Scientist: A tryptophan stands out in one loop of this site, near several tyrosines and phenylalanines. The target is a DUF1801 domain-containing protein from Bacteroidota, and the binder is a 64-residue minibinder.

Target: MAKKETNLTLGISEPEKVNEFMKNLKHPMKDSVEYIRSVILSTDKQIGEGIYWNAPTFYFTGKMKPFDPKEYKRYIVGFVFNKQDCIRMVFLQGASVTNRSEILEGDFKDGRKLAVFNSLEDVKAKEADLKKIIKELIKQME

Starting binder: MEEEEFDVDDEEFIDEMRELAEYLEENYSPETAYEAIKEILKGVFPNISEEDINYLMMMLGPPP

In silico complex, binder last:
């Protein structure tokens, strides 16, 4: 039973690691990434951040309802940077979202969903929906 | 050879690889399972970028 605990699973925010990542980020849409980060963090005071899968990842730092310790229940959403002309984010539990879920894409069997942002203007157009999705996920964790 | 044209966004591919990833995660430590999945991906996609690897690892595995 030697699973390593991480600050994500413990609910401990690591903003210094995300700040360092952002300083070194070489993506054409870096300004949009900074904006999305601020939108996500402003959604709830109990949202933390860290670097997981080599990218900024956001998770709930508050009190959780009982859960299986082998499950990563705090995870909210994370960035992926494999497209140069858009920013995509992965919601591992995206299929559980019912409110404003139309900005979530993908028919993966395990419930993962993607959100795609094609420009800063697109981020701003989707900002309210992104916040509602995150709030719904947090309510499922509490 | 023909698998060289696999779209990393192909939902069927991702779903099938997710089943393999679950098997590996049940039988190995999380770190060992992650490394095994990465080696399989590099074998399937010899020219895979690090950014594609990061994306696929997020789509195939639970958070570390």
């Amino acid at each position: 039973m030697a699973k390593k605990e991480t600050n994500l699973t413990l609910g401990i925010s690591e903003p210094e690691k995300v700040n360092e990542f952002m300083k070194n980020l070489k993506h054409p849409m870096k300004d949009s990434v900074e904006y999305i980060r601020s939108v996500i963090l402003s959604t709830d005071k109990q949202i933390g951040e860290g670097i997981y899968w080599n990218a900024p990842t956001f998770y709930f730092t508050g009190k959780m309802k009982p859960f299986d310790p082998k499950e990563y229940k705090r995870y909210i959403v994370g960035f992926v940077f494999n497209k140069q002309d858009c920013i995509r984010m992965v919601f591992l539990q995206g299929a559980s979202v019912t409110n404003r879920s139309e900005i979530l894409e993908g028919d993966f069997k395990d419930g993962r969903k993607l959100a795609v942002f094609n420009s800063l203007e697109d981020v701003k157009a989707k900002e309210a929906d992104l916040k509602k999705i995150i709030k719904e996920l947090i309510k499922q964790m509490e | 050879m023909e698998e060289e044209e696999f779209d990393v966004d192909d939902e069927e591919f991702i779903d099938e690889m997710r089943e393999l990833a679950e098997y590996l995660e049940e039988n190995y430590s999380p770190e060992t399972a992650y490394e095994a999945i990465k080696e399989i991906l590099k074998g399937v996609f010899p020219n895979i970028s690090e950014e594609d690897i990061n994306y696929l690892m997020m789509m195939l595995g639970p958070p570390p």

Colleague: That tryptophan is the target's W53. All structures and binding outcomes here are computational estimates, and none has been measured.

Scientist: Take the binder mutations D15→W, E51→Q and D52→Q. D15 hydrogen-bonds to the target's K109 backbone, E51 rests against its F81 and N82, and D52 hydrogen-bonds to N82. What happens?

Colleague: Predicted binding is weaker, and the pose is too uncertain to read. Lost hydrogen bonds could contribute, but the three mutations can't be separated.

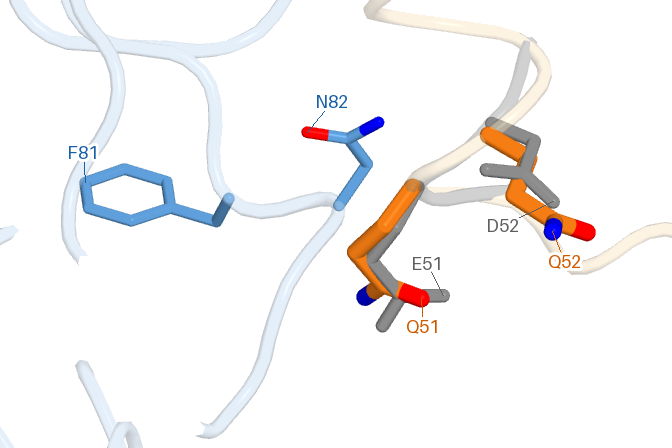
E51→Q and D52→Q beside target F81 and N82, with old side chains gray, new ones orange and target residues blue. Each close-up shows one of several predicted models, with close polar atoms joined by dashes; the description keeps to bonds found in a majority of the models.

Scientist: What about E11→L with E51→K? E11 touches target F108 and D107, bonding to the D107 backbone despite their like charges.

Colleague: The modelled interaction gets weaker. L11 keeps only F108, while K51 retains both neighbors and binder Y55 gains a hydrogen bond to target R88. Losing the backbone bond or reversing the charge at 51 may be responsible.

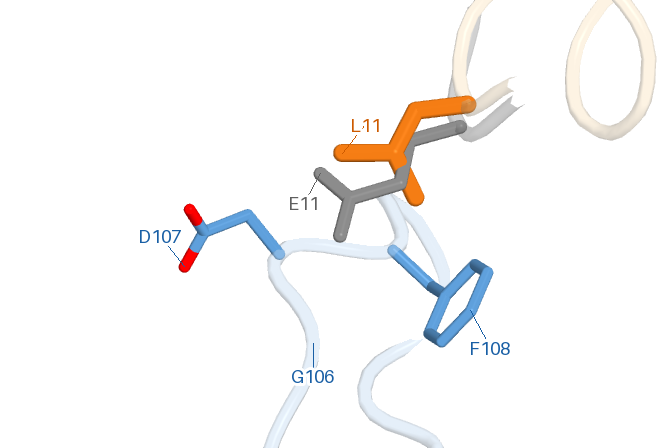
E11→L near target G106, D107 and F108.

Scientist: And M58→I, G61→L and P64→N? M58 nestles among target W53, Y75, G78, V80 and V90, while the other two only graze the target.

Colleague: Predicted binding is about the same, so the starting design remains the baseline. I58 keeps W53, V90 and a backbone bond to target R112. L61 makes a backbone bond to W53, and N64 finds no lasting partner. Gains and losses may cancel.

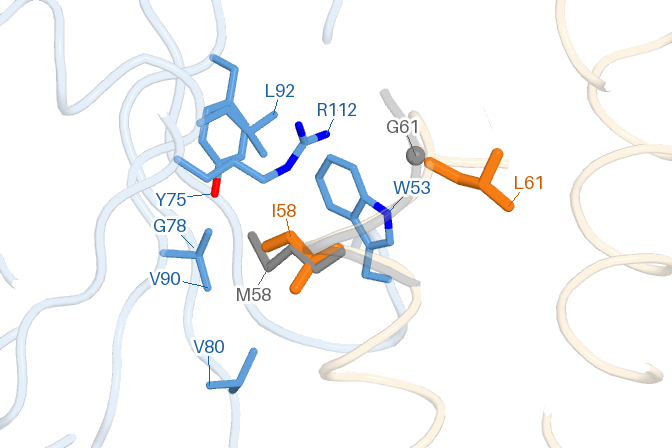
M58→I and G61→L with target W53, Y75, V80, V90 and R112.

Scientist: Binder Y34, in the second helix, just brushes target W53. Does Y34→V matter?

Colleague: The modelled interaction is essentially unchanged, and the mutation isn't kept. V34 has no consistent target contact, so the ring apparently adds little here.

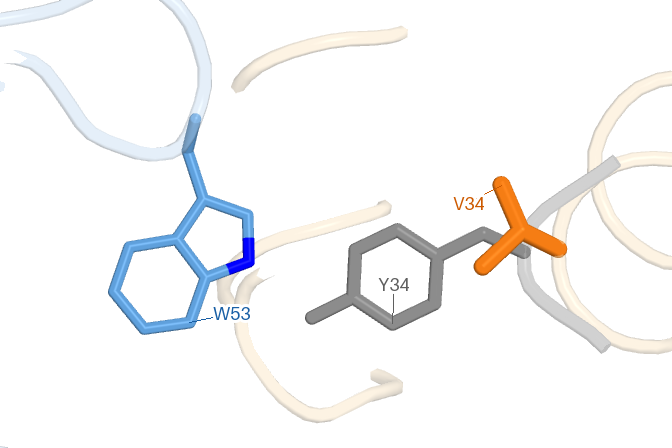
Y34→V near target W53.

Scientist: Consider D9→S, I14→V and N54→K. D9 forms salt bridges with target K83 and R88, I14 leans on target F108, and binder N54 hydrogen-bonds to the target's own N54.

Colleague: Predicted binding is much weaker, with no reliable pose. Serine can't form salt bridges, valine is shorter, and lysine changes the polar pairing. Any of these could matter.

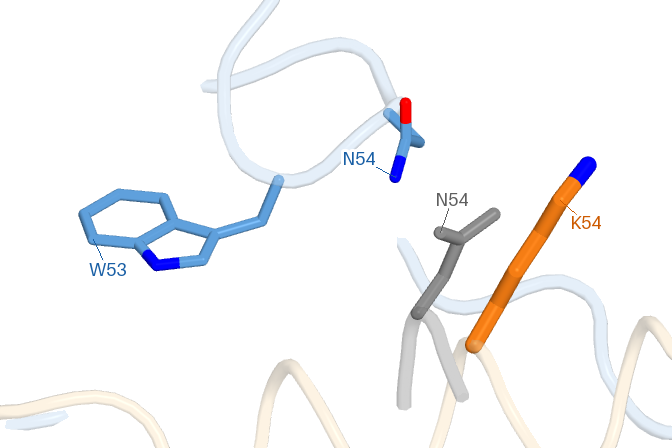
Binder N54→K beside target W53 and N54.

Scientist: How do E11→H, D52→S and L60→P fare? E11 and D52 bond to target D107 and N82, and L60 skims target R112.

Colleague: They weaken the modelled interaction and leave the binder's placement uncertain. Two hydrogen bonds are at risk, and proline may distort the end of the third helix.

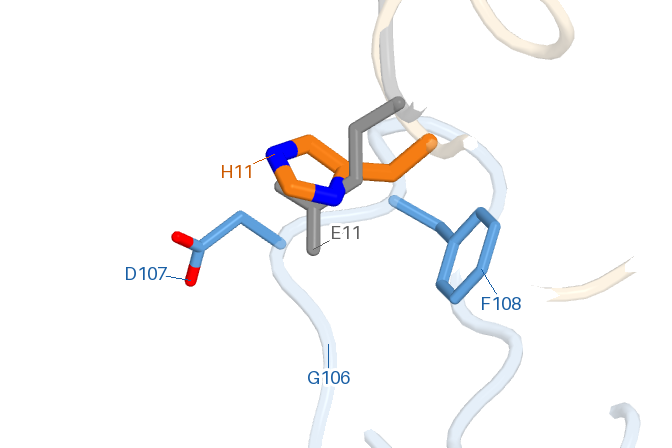
E11→H near target G106, D107 and F108.

Scientist: Then E11→T, N54→L and Y55→D? Besides the hydrogen-bonding pair at 11 and 54, this replaces a ring lying against target V80, N82 and R88.

Colleague: Binding is predicted to be weaker, and the new contacts can't be trusted. Aspartate might seem to suit R88, but it offers little surface for V80. The other mutations cloud that inference.

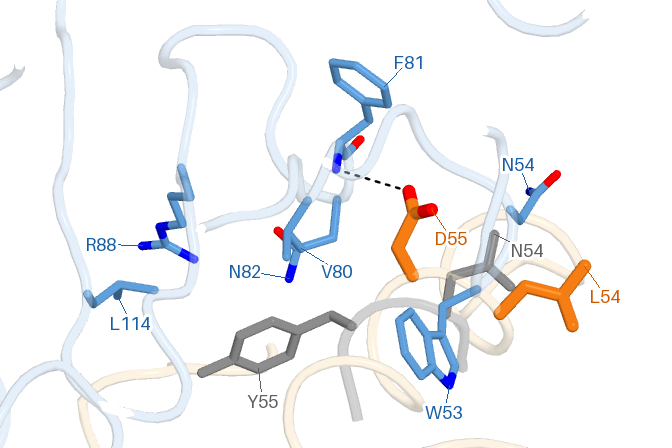
Binder Y55→D and N54→L with target N54, V80, N82 and R88.

Scientist: What does Y55→L do alone, at that same patch?

Colleague: The modelled interaction gets much weaker, and no dependable pose emerges. This isolates position 55, where being hydrophobic isn't enough. A broad, flat ring probably fits between the target's valine and arginine in a way leucine can't.

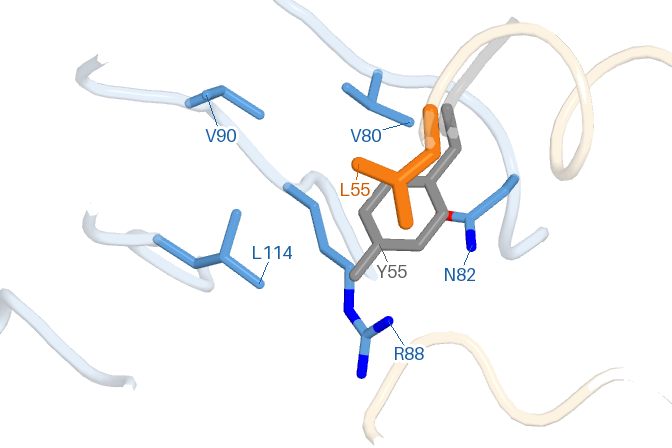
Y55→L with target V80, N82, R88, V90 and L114.

Scientist: Suppose we combine N54→F, Y55→I and P64→Y. The first two face target N54 and the V80 patch, while P64 lightly meets target T6, W53 and Y72.

Colleague: Predicted binding falls sharply, with the pose unresolved. Losing the ring at 55 could suffice, and new rings elsewhere don't appear to compensate.

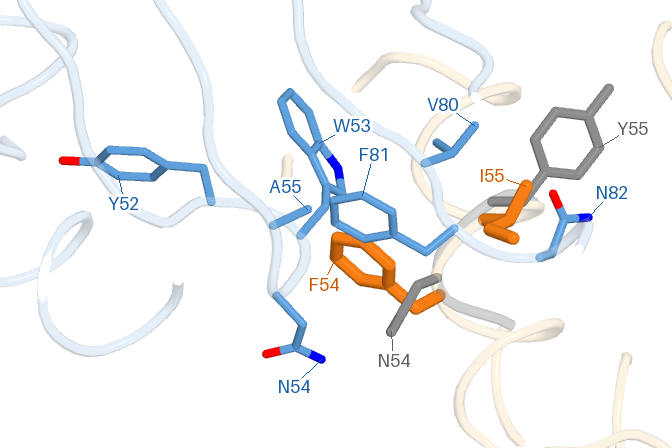
Binder Y55→I and N54→F overlaid on the baseline pose, near target W53, N54, V80 and N82.

Scientist: And R18→K with Y55→M? Alongside the tyrosine, this changes an arginine that salt-bridges target D110 and lies close to target R112.

Colleague: The result is weaker predicted binding, without a trustworthy pose. Flexible methionine may be another poor substitute for the ring, though lysine could also alter the salt bridge.

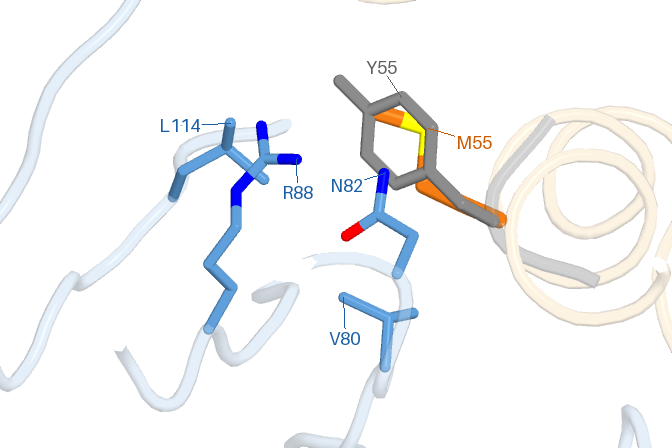
Y55→M with target V80, N82, R88 and L114.

Scientist: What of Y55→T with M59→L? The tyrosine covers the V80 patch, and M59 sits against target V90, F108 and R112, also bonding to R112 through its backbone.

Colleague: Here the modelled interaction gets much weaker, and the binder can't be placed with confidence. Threonine's small size fits the pattern at 55, so M59→L can't be judged separately.

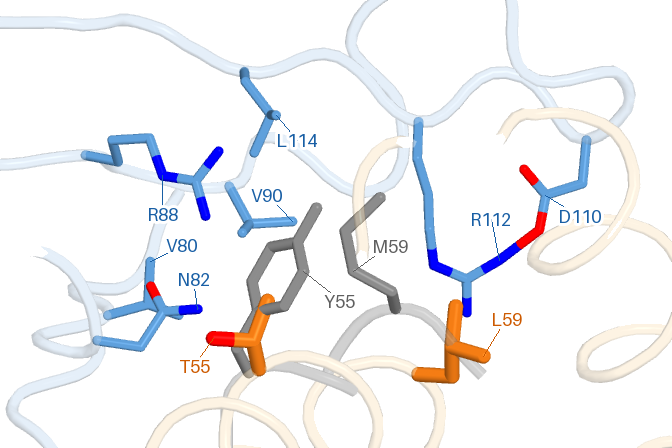
M59→L and Y55→T overlaid on the baseline pose, near target V80, R88, V90 and R112.

Scientist: How about L60→T and P64→N? L60 only skims target R112, and the terminal proline grazes target T6, W53 and Y72.

Colleague: Predicted binding is much stronger, and this design becomes the baseline. N64 hydrogen-bonds to the backbone of target W53 and N54, and to N54 itself. T60 still only skims R112, while binder P62 trades its Y72 contact for a backbone bond to W53. The tail seems better anchored, but P64→N found no partner alongside M58→I and G61→L, so credit belongs to the pair.

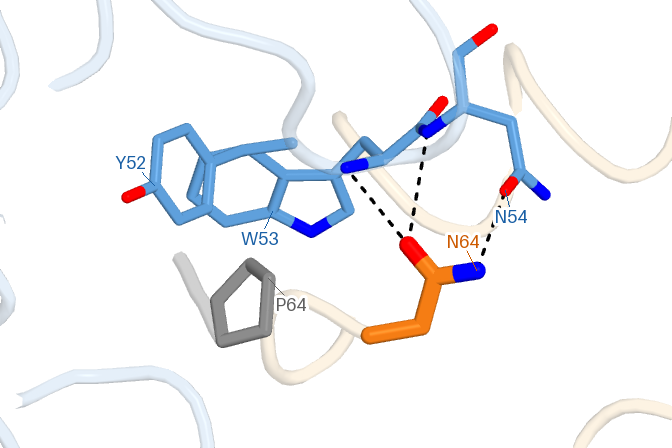
P64→N near target Y52, W53 and N54, with the previous binder overlaid on this design's pose.

Scientist: From there, what about P30→Y, E51→K and M58→Q? P30 brushes target M1, E51 meets target F81 and N82, and M58 lies among target W53, G78, V80 and V90.

Colleague: The modelled interaction gets weaker. Y30 does reach target K4, K70 and Y72, and Q58 hydrogen-bonds to target Y75 and the F79 backbone, but K51 loses F81. Burying a polar amide in a largely hydrophobic pocket may cost more than its bonds repay, though the lysine is also suspect.

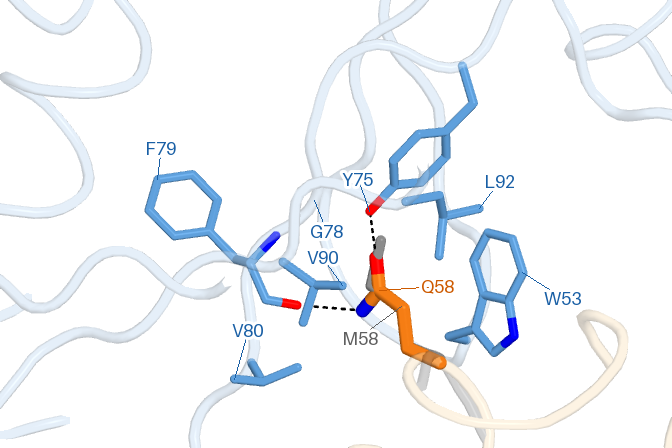
M58→Q with target W53, Y75, F79, V80 and V90.

Scientist: Take D9→E and E25→T. D9 pairs with target K83 and R88, and in this baseline E25 hydrogen-bonds to target Y72.

Colleague: Binding is predicted to be far weaker. E9 keeps both salt bridges, but T25 loses steady contact, and binder N64 loses its bond to the target's N54 backbone. Those losses may contribute, as might the longer acid's fit, but the contacts don't fully explain so large a drop.

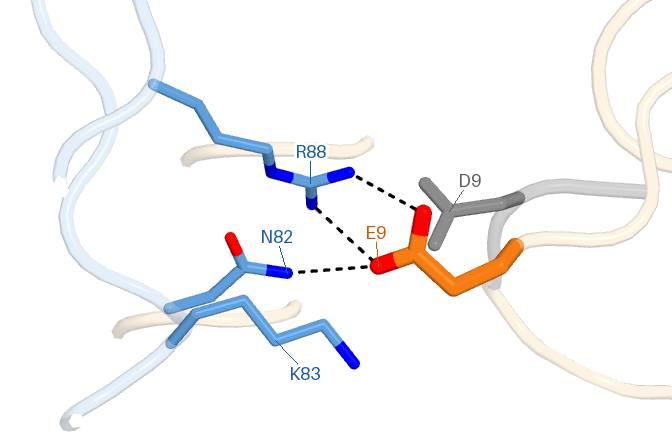
D9→E with target N82, K83 and R88.

Scientist: What does P30→L do by itself, replacing that faint contact with target M1 from the second helix?

Colleague: The modelled interaction gets stronger, giving a new baseline. L30 settles against target K70 and Y72. Binder R18 gains a hydrogen bond to Y72 and binder Y28 a backbone bond to K70, although E11 lets go of target D107. Leucine probably suits the tyrosine ring and the lysine's hydrocarbon stem. Y30 reached them too, but its accompanying mutations obscure its effect.

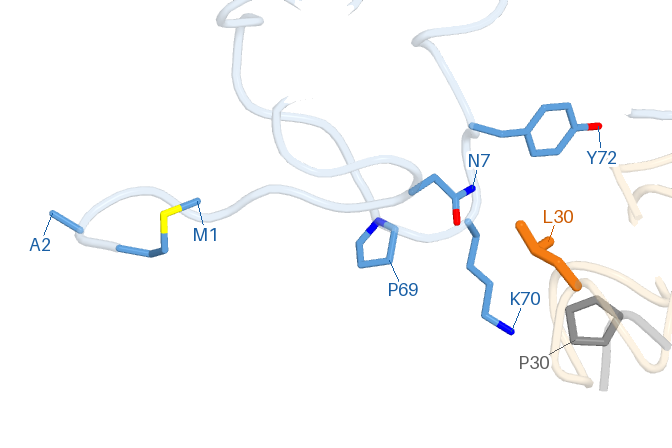
P30→L with target M1, P69, K70 and Y72.

Scientist: And E5→D, Y34→R and F45→I? Y34 now hydrogen-bonds to target N54, while the other two sit in loops without lasting target contacts.

Colleague: Predicted binding is stronger, so all three are kept. R34 merely grazes target W53, and D5 and I45 still have no regular partner. Binder E11 regains target D107, while binder E25 and Y28 lose their bonds to target K70. These contacts don't explain the gain.

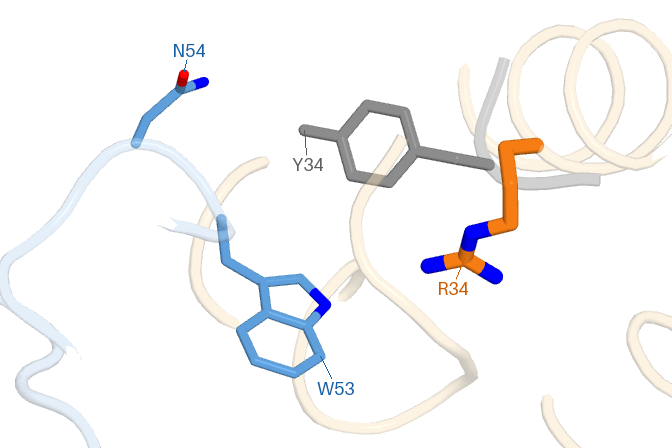
Y34→R near target W53 and N54.

Scientist: Which design comes out best overall?

Colleague: That last one, carrying E5→D, P30→L, Y34→R, F45→I, L60→T and P64→N. Its predicted binding is much stronger than the starting design's, and its modelled interface is confident.

Final binder: MEEEDFDVDDEEFIDEMRELAEYLEENYSLETAREAIKEILKGVIPNISEEDINYLMMMTGPPN

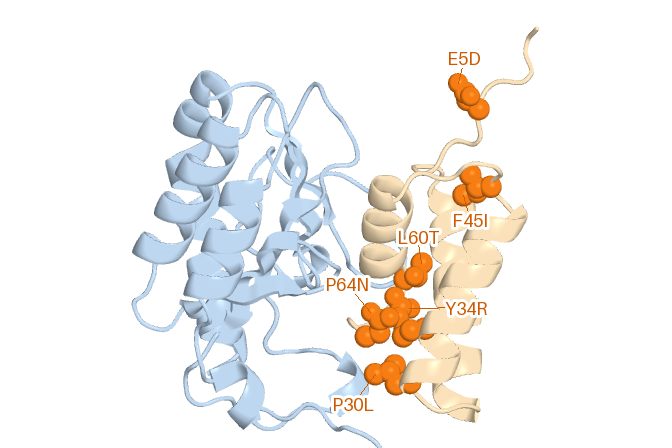
The final complex, with the target pale blue, the binder pale orange and side chains that differ from the start as orange spheres.

Scientist: So what does this target want from a binder?

Colleague: The predictions most clearly favor tyrosine at binder position 55, against target V80, N82 and R88. Beside it, hydrophobic M58 and M59 cover target W53, V90 and F108, and the tail's backbone bonds to W53 and R112.

Around that core, the favored design keeps binder D9 with target K83 and R88, R18 with D110, I14 with F108, and E11 and D15 with the D107 and K109 backbone. Binder E51, D52 and N54 meet target F81, N82 and N54. These positions were only changed in groups, so their individual importance is uncertain.

The predictions also favor leucine at 30 and the T60 and N64 pair, although the contacts first made by L30 and N64 aren't among the final model's main ones. They argue against nonaromatic replacements at 55 and, more tentatively, against lysine at 51, glutamine at 58, or stripping the rim of its salt bridges and hydrogen bonds.